# Mutating a minibinder against Mobilization protein

The target was Mobilization protein: MKSKTVRFRCSTFERNWLRVKARKSGLSVSEYCRRAAFNDRIIERLSEDQIAMYKMLVDYRNNFIRIGNMYKKSNPKLAGEVRQLAREIRDHIQNFRK

The starting design was a 79-residue minibinder: DEIREEYERRRAAIENDPSLSYEERLQELAKLSEATVVALVETGEATPEEIRSAIELVRRLIPALREAFEEERRRARAS

The two are predicted to dock like this:
């Protein structure tokens, strides 16, 4: 029987990702975190980090598409540079998904 | 200019945080730089140089994260 509590603070983003991971595993968030802390392998931890990195790259691509659209008329050369980066990010995202 | 001052304060905190690995530091700097540029663009204050600097950081981030991930895989297999 557990008699002690460990608490930590996290971002809203981290909380939502923990909820998703726990639900997919059929565990409460508390139990998921406990198992990850004591039984987790670095590879499973990296999978969570890969998901976070994937989402971060998607956000960056979307932001750079928006920036490119904003500069399309006033600085088309810069807009082209930004759109090239968005394409590079898209290509890397596709490689992650295989 | 409040946007740029906030950027500098947050950048210094990231640069001086000893708990961050190279990859984590690069990830945090890229996140900060991209958010700052978005804010500056929305106010019409962003320079092309600032936008290009954010582009360069993100370009360095992608392969650095991939390389770190592949290194972790190699280590895990060797154990």
């Amino acid at each position: 029987m557990k008699s002690k509590t460990v608490r930590f603070r996290c971002s809203t983003f981290e909380r939502n990702w923990l909820r998703v991971k726990a639900r997919k595993s059929g565990l409460s968030v508390s139990e998921y975190c406990r198992r990850a802390a004591f039984n987790d392998r670095i590879i499973e931890r990296l999978s969570e980090d890969q998901i976070a990195m994937y989402k971060m790259l998607v956000d960056y691509r979307n932001n750079f598409i928006r920036i490119g659209n904003m500069y399309k008329k006033s600085n088309p050369k810069l807009a082209g540079e930004v759109r090239q980066l968005a394409r590079e990010i898209r290509d890397h995202i596709q490689n992650f998904r295989k | 200019d409040e946007i740029r001052e906030e950027y500098e304060r947050r950048r210094a905190a990231i640069e001086n945080d000893p708990s961050l690995s190279y990859e984590e530091r690069l990830q945090e700097l890229a996140k900060l730089s991209e958010a700052t540029v978005v804010a500056l663009v929305e106010t019409g204050e962003a320079t092309p140089e600032e936008i290009r600097s954010a582009i360069e950081l993100v370009r360095r981030l992608i392969p650095a994260l991939r390389e770190a991930f592949e290194e972790e895989r190699r280590r895990a297999r060797a154990s």

All structures and binding outcomes described here were computed predictions, not measurements.

## Around the target's Y60 and along binder helix 3

The first step was A30W, in helix 2 of the binder, where alanine only grazed the target's Y60. This mutation was predicted to diminish binding sharply, and the starting design remained the baseline. The variant could not be placed on the target with confidence, so there were no new contacts to inspect. The large, rigid indole ring may have needed more room than the space beside Y60 offered.

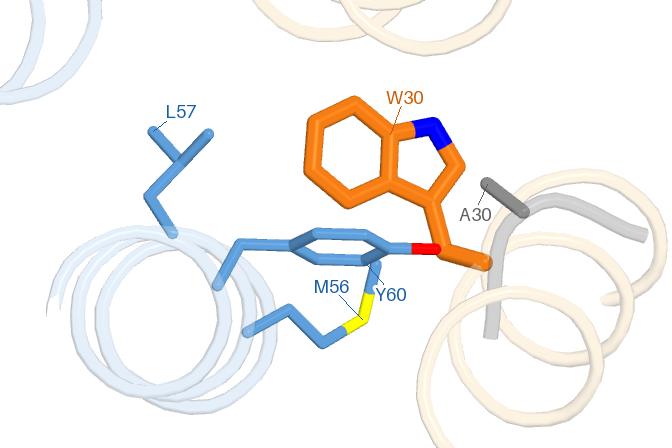
Binder mutation A30W near target M56, L57 and Y60, with the old side chain in gray, the new one in orange and target residues in blue. Only one of the repeated predictions is pictured each time, with dashes for its possible hydrogen bonds; some don't hold up in repeat predictions, and the text doesn't count them.

Next came A76L, near the end of binder helix 3, where alanine had no lasting contact with the target. Predicted binding was essentially unchanged, and the mutation was not kept. Leucine brushed the target's R45, S47 and Q50, while binder F69 gained a backbone hydrogen bond with Q50. A hydrophobic side chain skimming these polar residues probably buried too little surface to matter.

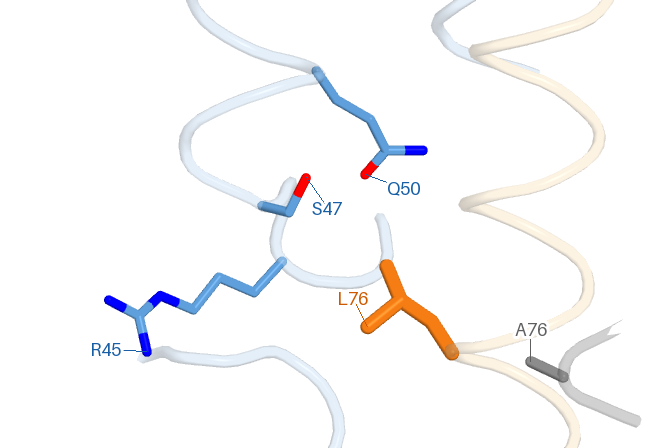
A76L beside target R45, S47 and Q50, with the old binder laid onto the new pose.

I62T replaced a helix 3 isoleucine that rested against the target's H92. The change was predicted to diminish binding, so isoleucine stayed. Threonine still touched H92 and also met target L57, and binder A30 settled against target Y60. These added contacts did not explain the loss, although a smaller side chain bearing a hydroxyl may have been a poorer match for largely nonpolar surroundings.

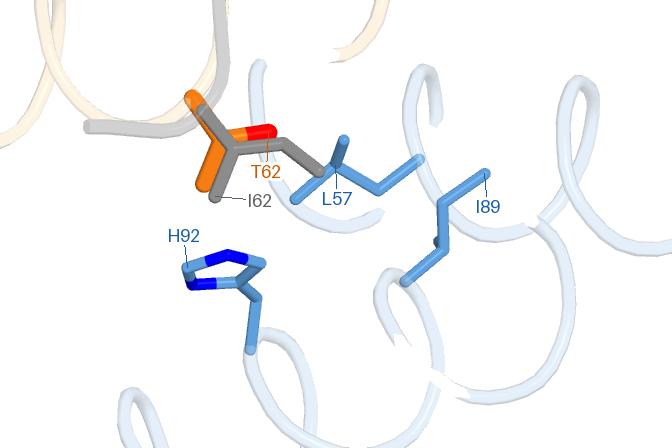
I62T among target L57, I89 and H92.

Earlier in the same helix, A54R changed an alanine that lay just within reach of the target's F64. It was predicted to diminish binding severely and was dropped. No reliable bound arrangement emerged. One plausible reading was that the helix passed close to the target here, leaving little space for a long side chain or for water around its charge.

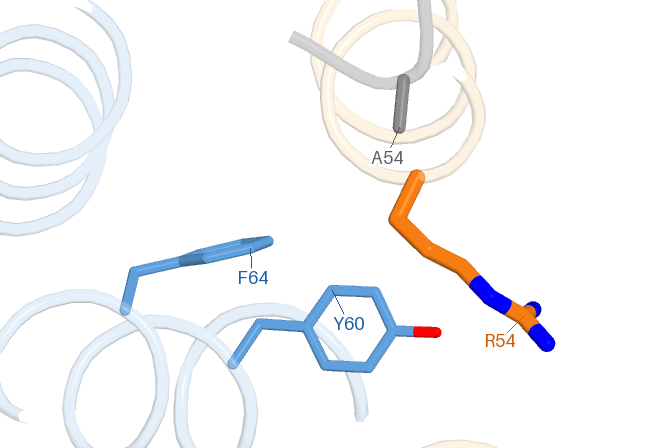
A54R near target Y60 and F64.

## Binder helix 2 and the target's M53 to F64 stretch

In helix 2, E34V exchanged a glutamate that lay against the target's Y60, N63 and F64 and formed a hydrogen bond with N63. This step was predicted to boost binding, and the variant became the new baseline. Valine kept the packing against Y60 and F64 but gave up the hydrogen bond. Burying a carboxylate costs it favorable interactions with water, so a compact hydrophobic group beside the two aromatic rings was probably worth more than the lost bond.

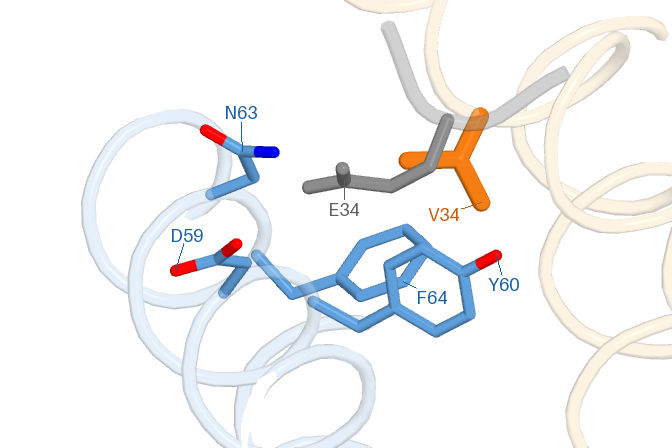
E34V with target D59, Y60, N63 and F64.

With V34 in place, Q27M altered a helix 2 glutamine that made only glancing contact with the target's M53, M56 and Y60. The prediction for binding hardly moved, and the baseline kept its glutamine. Methionine packed against target M56. Elsewhere, binder A68 met target M53, and binder F69 gained contact with target L46 and a backbone hydrogen bond with target Q50. Position 27 may have been too close to the rim of the interface for extra packing to pay.

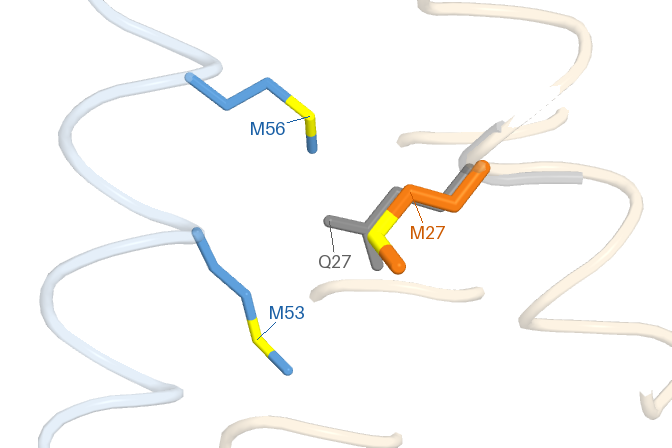
Q27M beside target M53 and M56.

## The binding faces of helices 2 and 3

R52K+I55Y+E70D changed three residues of binder helix 3 together. R52 had leaned on the target's L78 and E81, forming a salt bridge with the latter. I55 had sat against target E81, V82 and L85, and E70 had no regular partner. The combination was predicted to diminish binding and was set aside.

Neither K52 nor D70 held a contact with the target, and binder P48 lost touch with target L78. Y55 kept the isoleucine's partners, reached target F64 and formed a hydrogen bond with E81. Losing the salt bridge or fitting in the bulky ring could have outweighed those gains, but the step did not separate the effects.

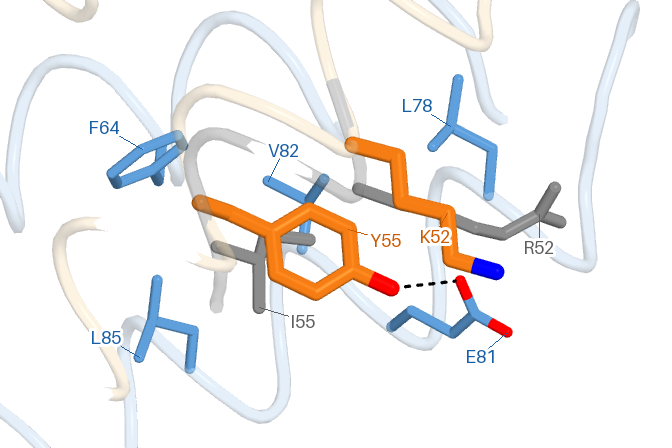
I55Y and R52K with target F64, L78, E81, V82 and L85.

The next step, K31L+I55Y+V58I, spanned both helices. In the baseline, K31 of helix 2 shared a backbone hydrogen bond with the target's Y60. In helix 3, I55 touched target E81, V82 and L85, and V58 nestled among target Y60, F64, L85 and I89. Together the mutations were predicted to diminish binding greatly, and the baseline stood. The modelled complex was too uncertain to yield contacts. Enlarging two residues one helical turn apart might have crowded the interface, though no single mutation could be blamed.

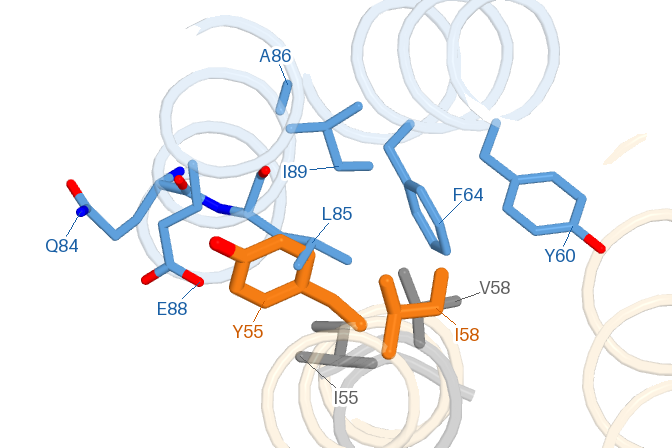
I55Y and V58I, with the variant laid onto the earlier design's pose, near target Y60, F64, Q84, L85, A86, E88 and I89.

K31R+V34A+L61E involved three binder residues around the target's Y60. K31 had its backbone hydrogen bond there, V34 packed against Y60 and F64, and L61 of helix 3 lightly touched target M56 and Y60. This set was predicted to diminish binding, so none of it was carried forward.

R31 kept the backbone bond and reached M56, E61 packed against Y60 and hydrogen bonded to it, and binder A68 met target M53. A34 still touched Y60 but no longer F64. Thinner packing at position 34 and a new charge beside the aromatic patch were both plausible costs.

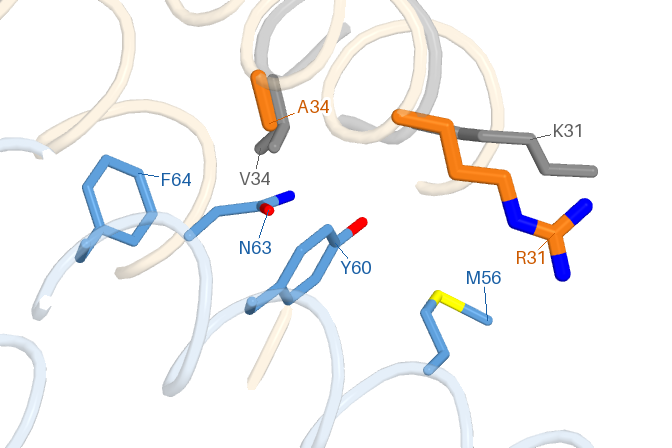
V34A and K31R near target M56, Y60, N63 and F64.

V38K replaced a helix 2 valine that rested on the target's N63. Lysine was predicted to diminish binding, and valine was retained. The packing against N63 disappeared, and the new positive charge lay close to the target's R66. Repulsion between the two was a likely cause, particularly as that arginine had paired with an acidic binder residue, E42, in the starting design.

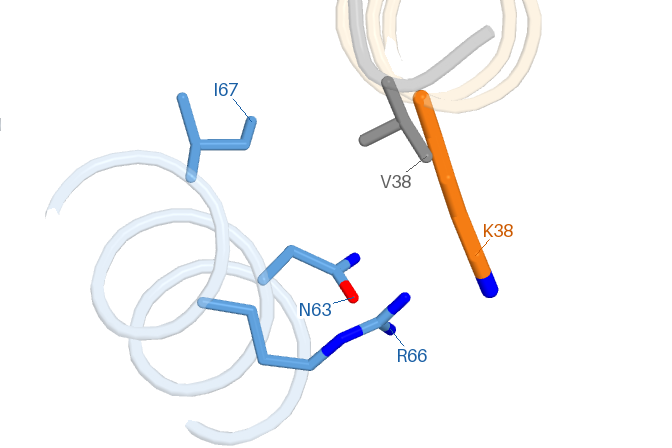
V38K beside target N63, R66 and I67.

## Along binder helix 3

Late in helix 3, F69L changed a phenylalanine in contact with the target's Q50, M53 and F96. The swap left predicted binding about level and was not adopted. Leucine held on to Q50 and F96 but not M53, while binder E72 gained a hydrogen bond to Q50. An aromatic ring seemed unnecessary here, since a smaller hydrophobic side chain served about as well.

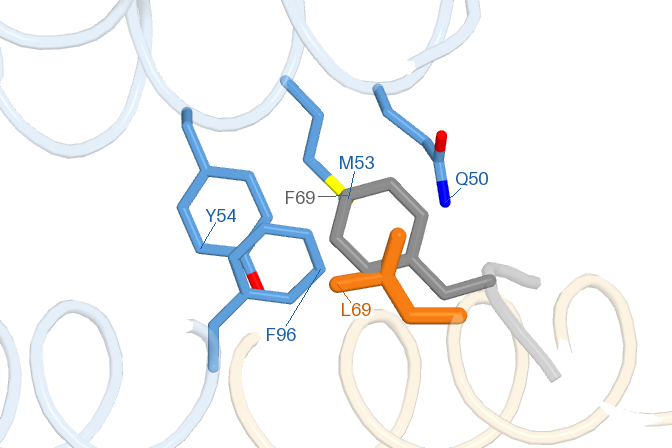
F69L with target Q50, M53, Y54 and F96.

I55M was a single mutation of the helix 3 isoleucine lying against the target's E81, V82 and L85. It was predicted to boost binding and joined E34V in the baseline. Methionine preserved those contacts and extended to target F64. Binder R59 took up packing against L85 as binder V58 lost it, and binder F69 reached target L46.

Tyrosine at this position had also touched F64, in a combination that fared worse, so that contact was no guarantee of a gain. Methionine's flexible, unbranched chain may simply have fitted the space more easily.

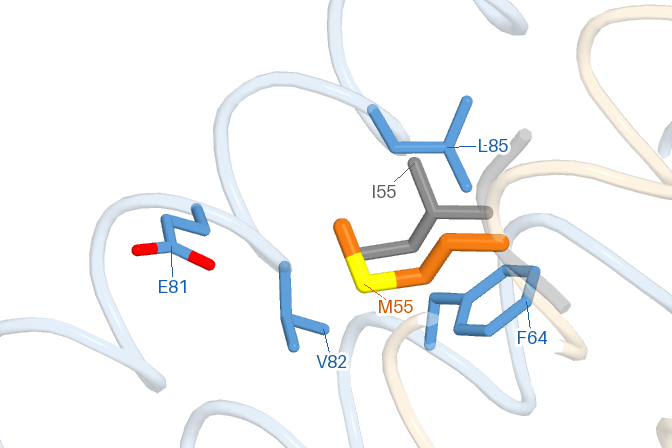
I55M among target F64, E81, V82 and L85.

One residue away, A54F replaced the alanine that faintly touched the target's F64. Phenylalanine was predicted to diminish binding steeply, leaving the baseline as it was. The ring found no stable contact, and the binder shifted on the target. Binder R52, R59 and I62 gained packing against target E81, E88 and L57, respectively, while binder Q27, I51 and M55 lost it with target M56, I67 and F64. Since both a charged and a hydrophobic replacement had fared badly at position 54, size was the likeliest shared problem.

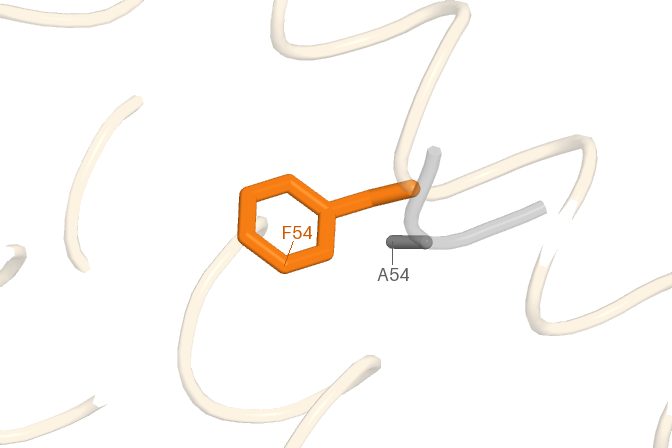
A54F, with the old binder laid onto the new pose.

## From the target's D49 to Y71

A30L+V58I+F69I combined one mutation in helix 2 with two in helix 3. In the baseline, A30 lay against the target's Y60, V58 against target Y60, F64 and I89, and F69 against target L46, Q50 and F96. The trio was predicted to boost binding strongly, and all three mutations entered the baseline.

L30 packed against Y60, I58 against F64, and I69 against target D49, Q50 and M53. Binder K31 traded its backbone bond with Y60 for contact with target M56, and binder V37 reached F64. Meanwhile, binder V34 and I51 lost contact with target N63 and I67, respectively, and binder E23 came near the like-charged D49.

A better fit of aliphatic side chains around the target's aromatic rings was a reasonable explanation, but credit belonged to the set as a whole. Position 30 accepted leucine here despite the result with tryptophan, and V58I had now appeared in both a large predicted loss and a large predicted gain.

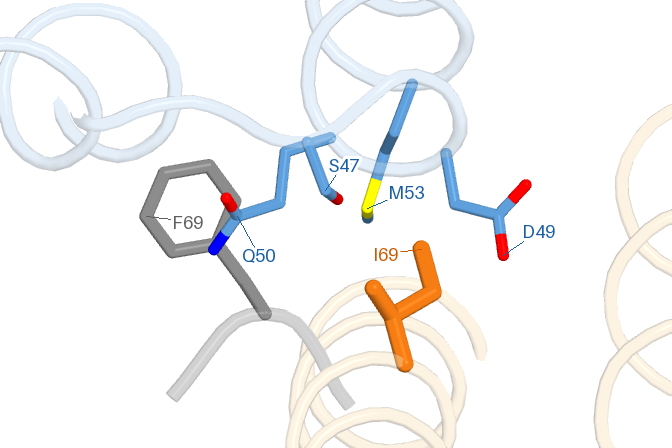
F69I near target S47, D49, Q50 and M53, with the old binder laid onto the new pose.

E23I replaced the helix 2 glutamate that sat near the negative charge of the target's D49. It was predicted to have little effect on binding, and glutamate remained. Isoleucine only skimmed D49, and binder Q27 lost its contact with target M56. The repulsion may have been mild to begin with, as water screens charges at the edge of an interface.

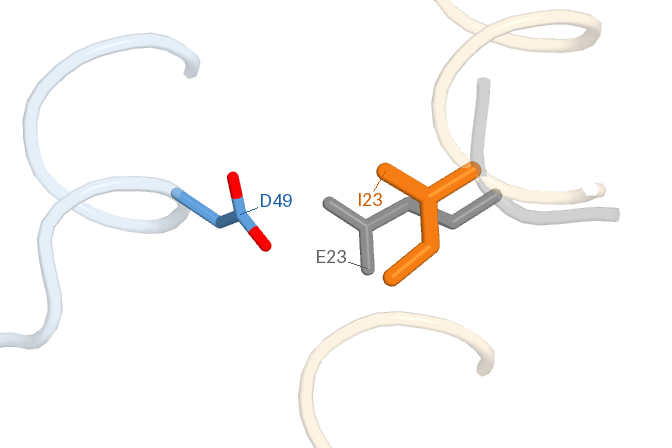
E23I beside target D49.

At the other end of helix 2, V41Y changed a valine seated against the target's I67, M70 and Y71. This mutation was predicted to diminish binding by a wide margin and was discarded. Tyrosine touched the same residues, while binder V37 lost contact with target F64. The contacts alone did not account for so large a drop, though the longer side chain may have wedged helix 2 away from the target.

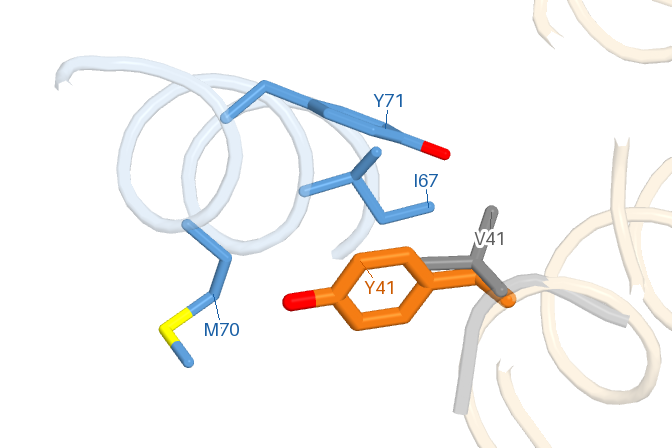
V41Y against target I67, M70 and Y71.

## The whole interface

The best design carried A30L+E34V+I55M+V58I+F69I. It was predicted to bind far better than the starting design, and its interface was modelled with confidence.

Its sequence was: DEIREEYERRRAAIENDPSLSYEERLQELLKLSVATVVALVETGEATPEEIRSAMELIRRLIPALREAIEEERRRARAS

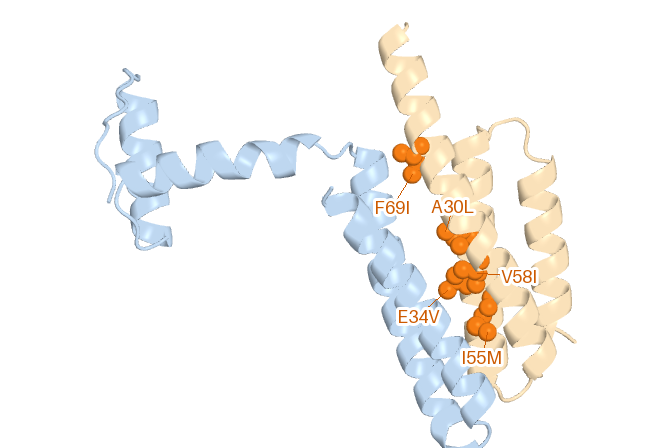
The whole final complex, with the target in pale blue, the binder in pale orange and side chains that differ from the start as orange spheres.

The predictions favored a binder that covered the target's Y60 and F64 with moderately sized aliphatic side chains: L30, V34, V37 and I58. Beside them, a flexible M55 lay against target E81, V82 and L85. Valine at 34 and methionine at 55 each improved predicted binding alone, whereas L30, I58 and I69 were supported only as a group. Nonpolar residues were also preferred at binder V38, facing target N63, at V41, facing I67, M70 and Y71, and at I62, facing L57, I89 and H92. Salt bridges from binder E42, R52 and R59 to target R66, E81 and E88, respectively, bordered this packing, although none was tested in isolation.

The predictions disfavored large residues at binder position 54, tryptophan at 30, tyrosine at 41, glutamate at 34, threonine at 62 and a positive charge at 38. Added hydrophobicity at the outlying positions 23, 27 and 76 made little difference. In these models, the target rewarded nonpolar side chains sized to fit the middle of the interface, with complementary charges around them.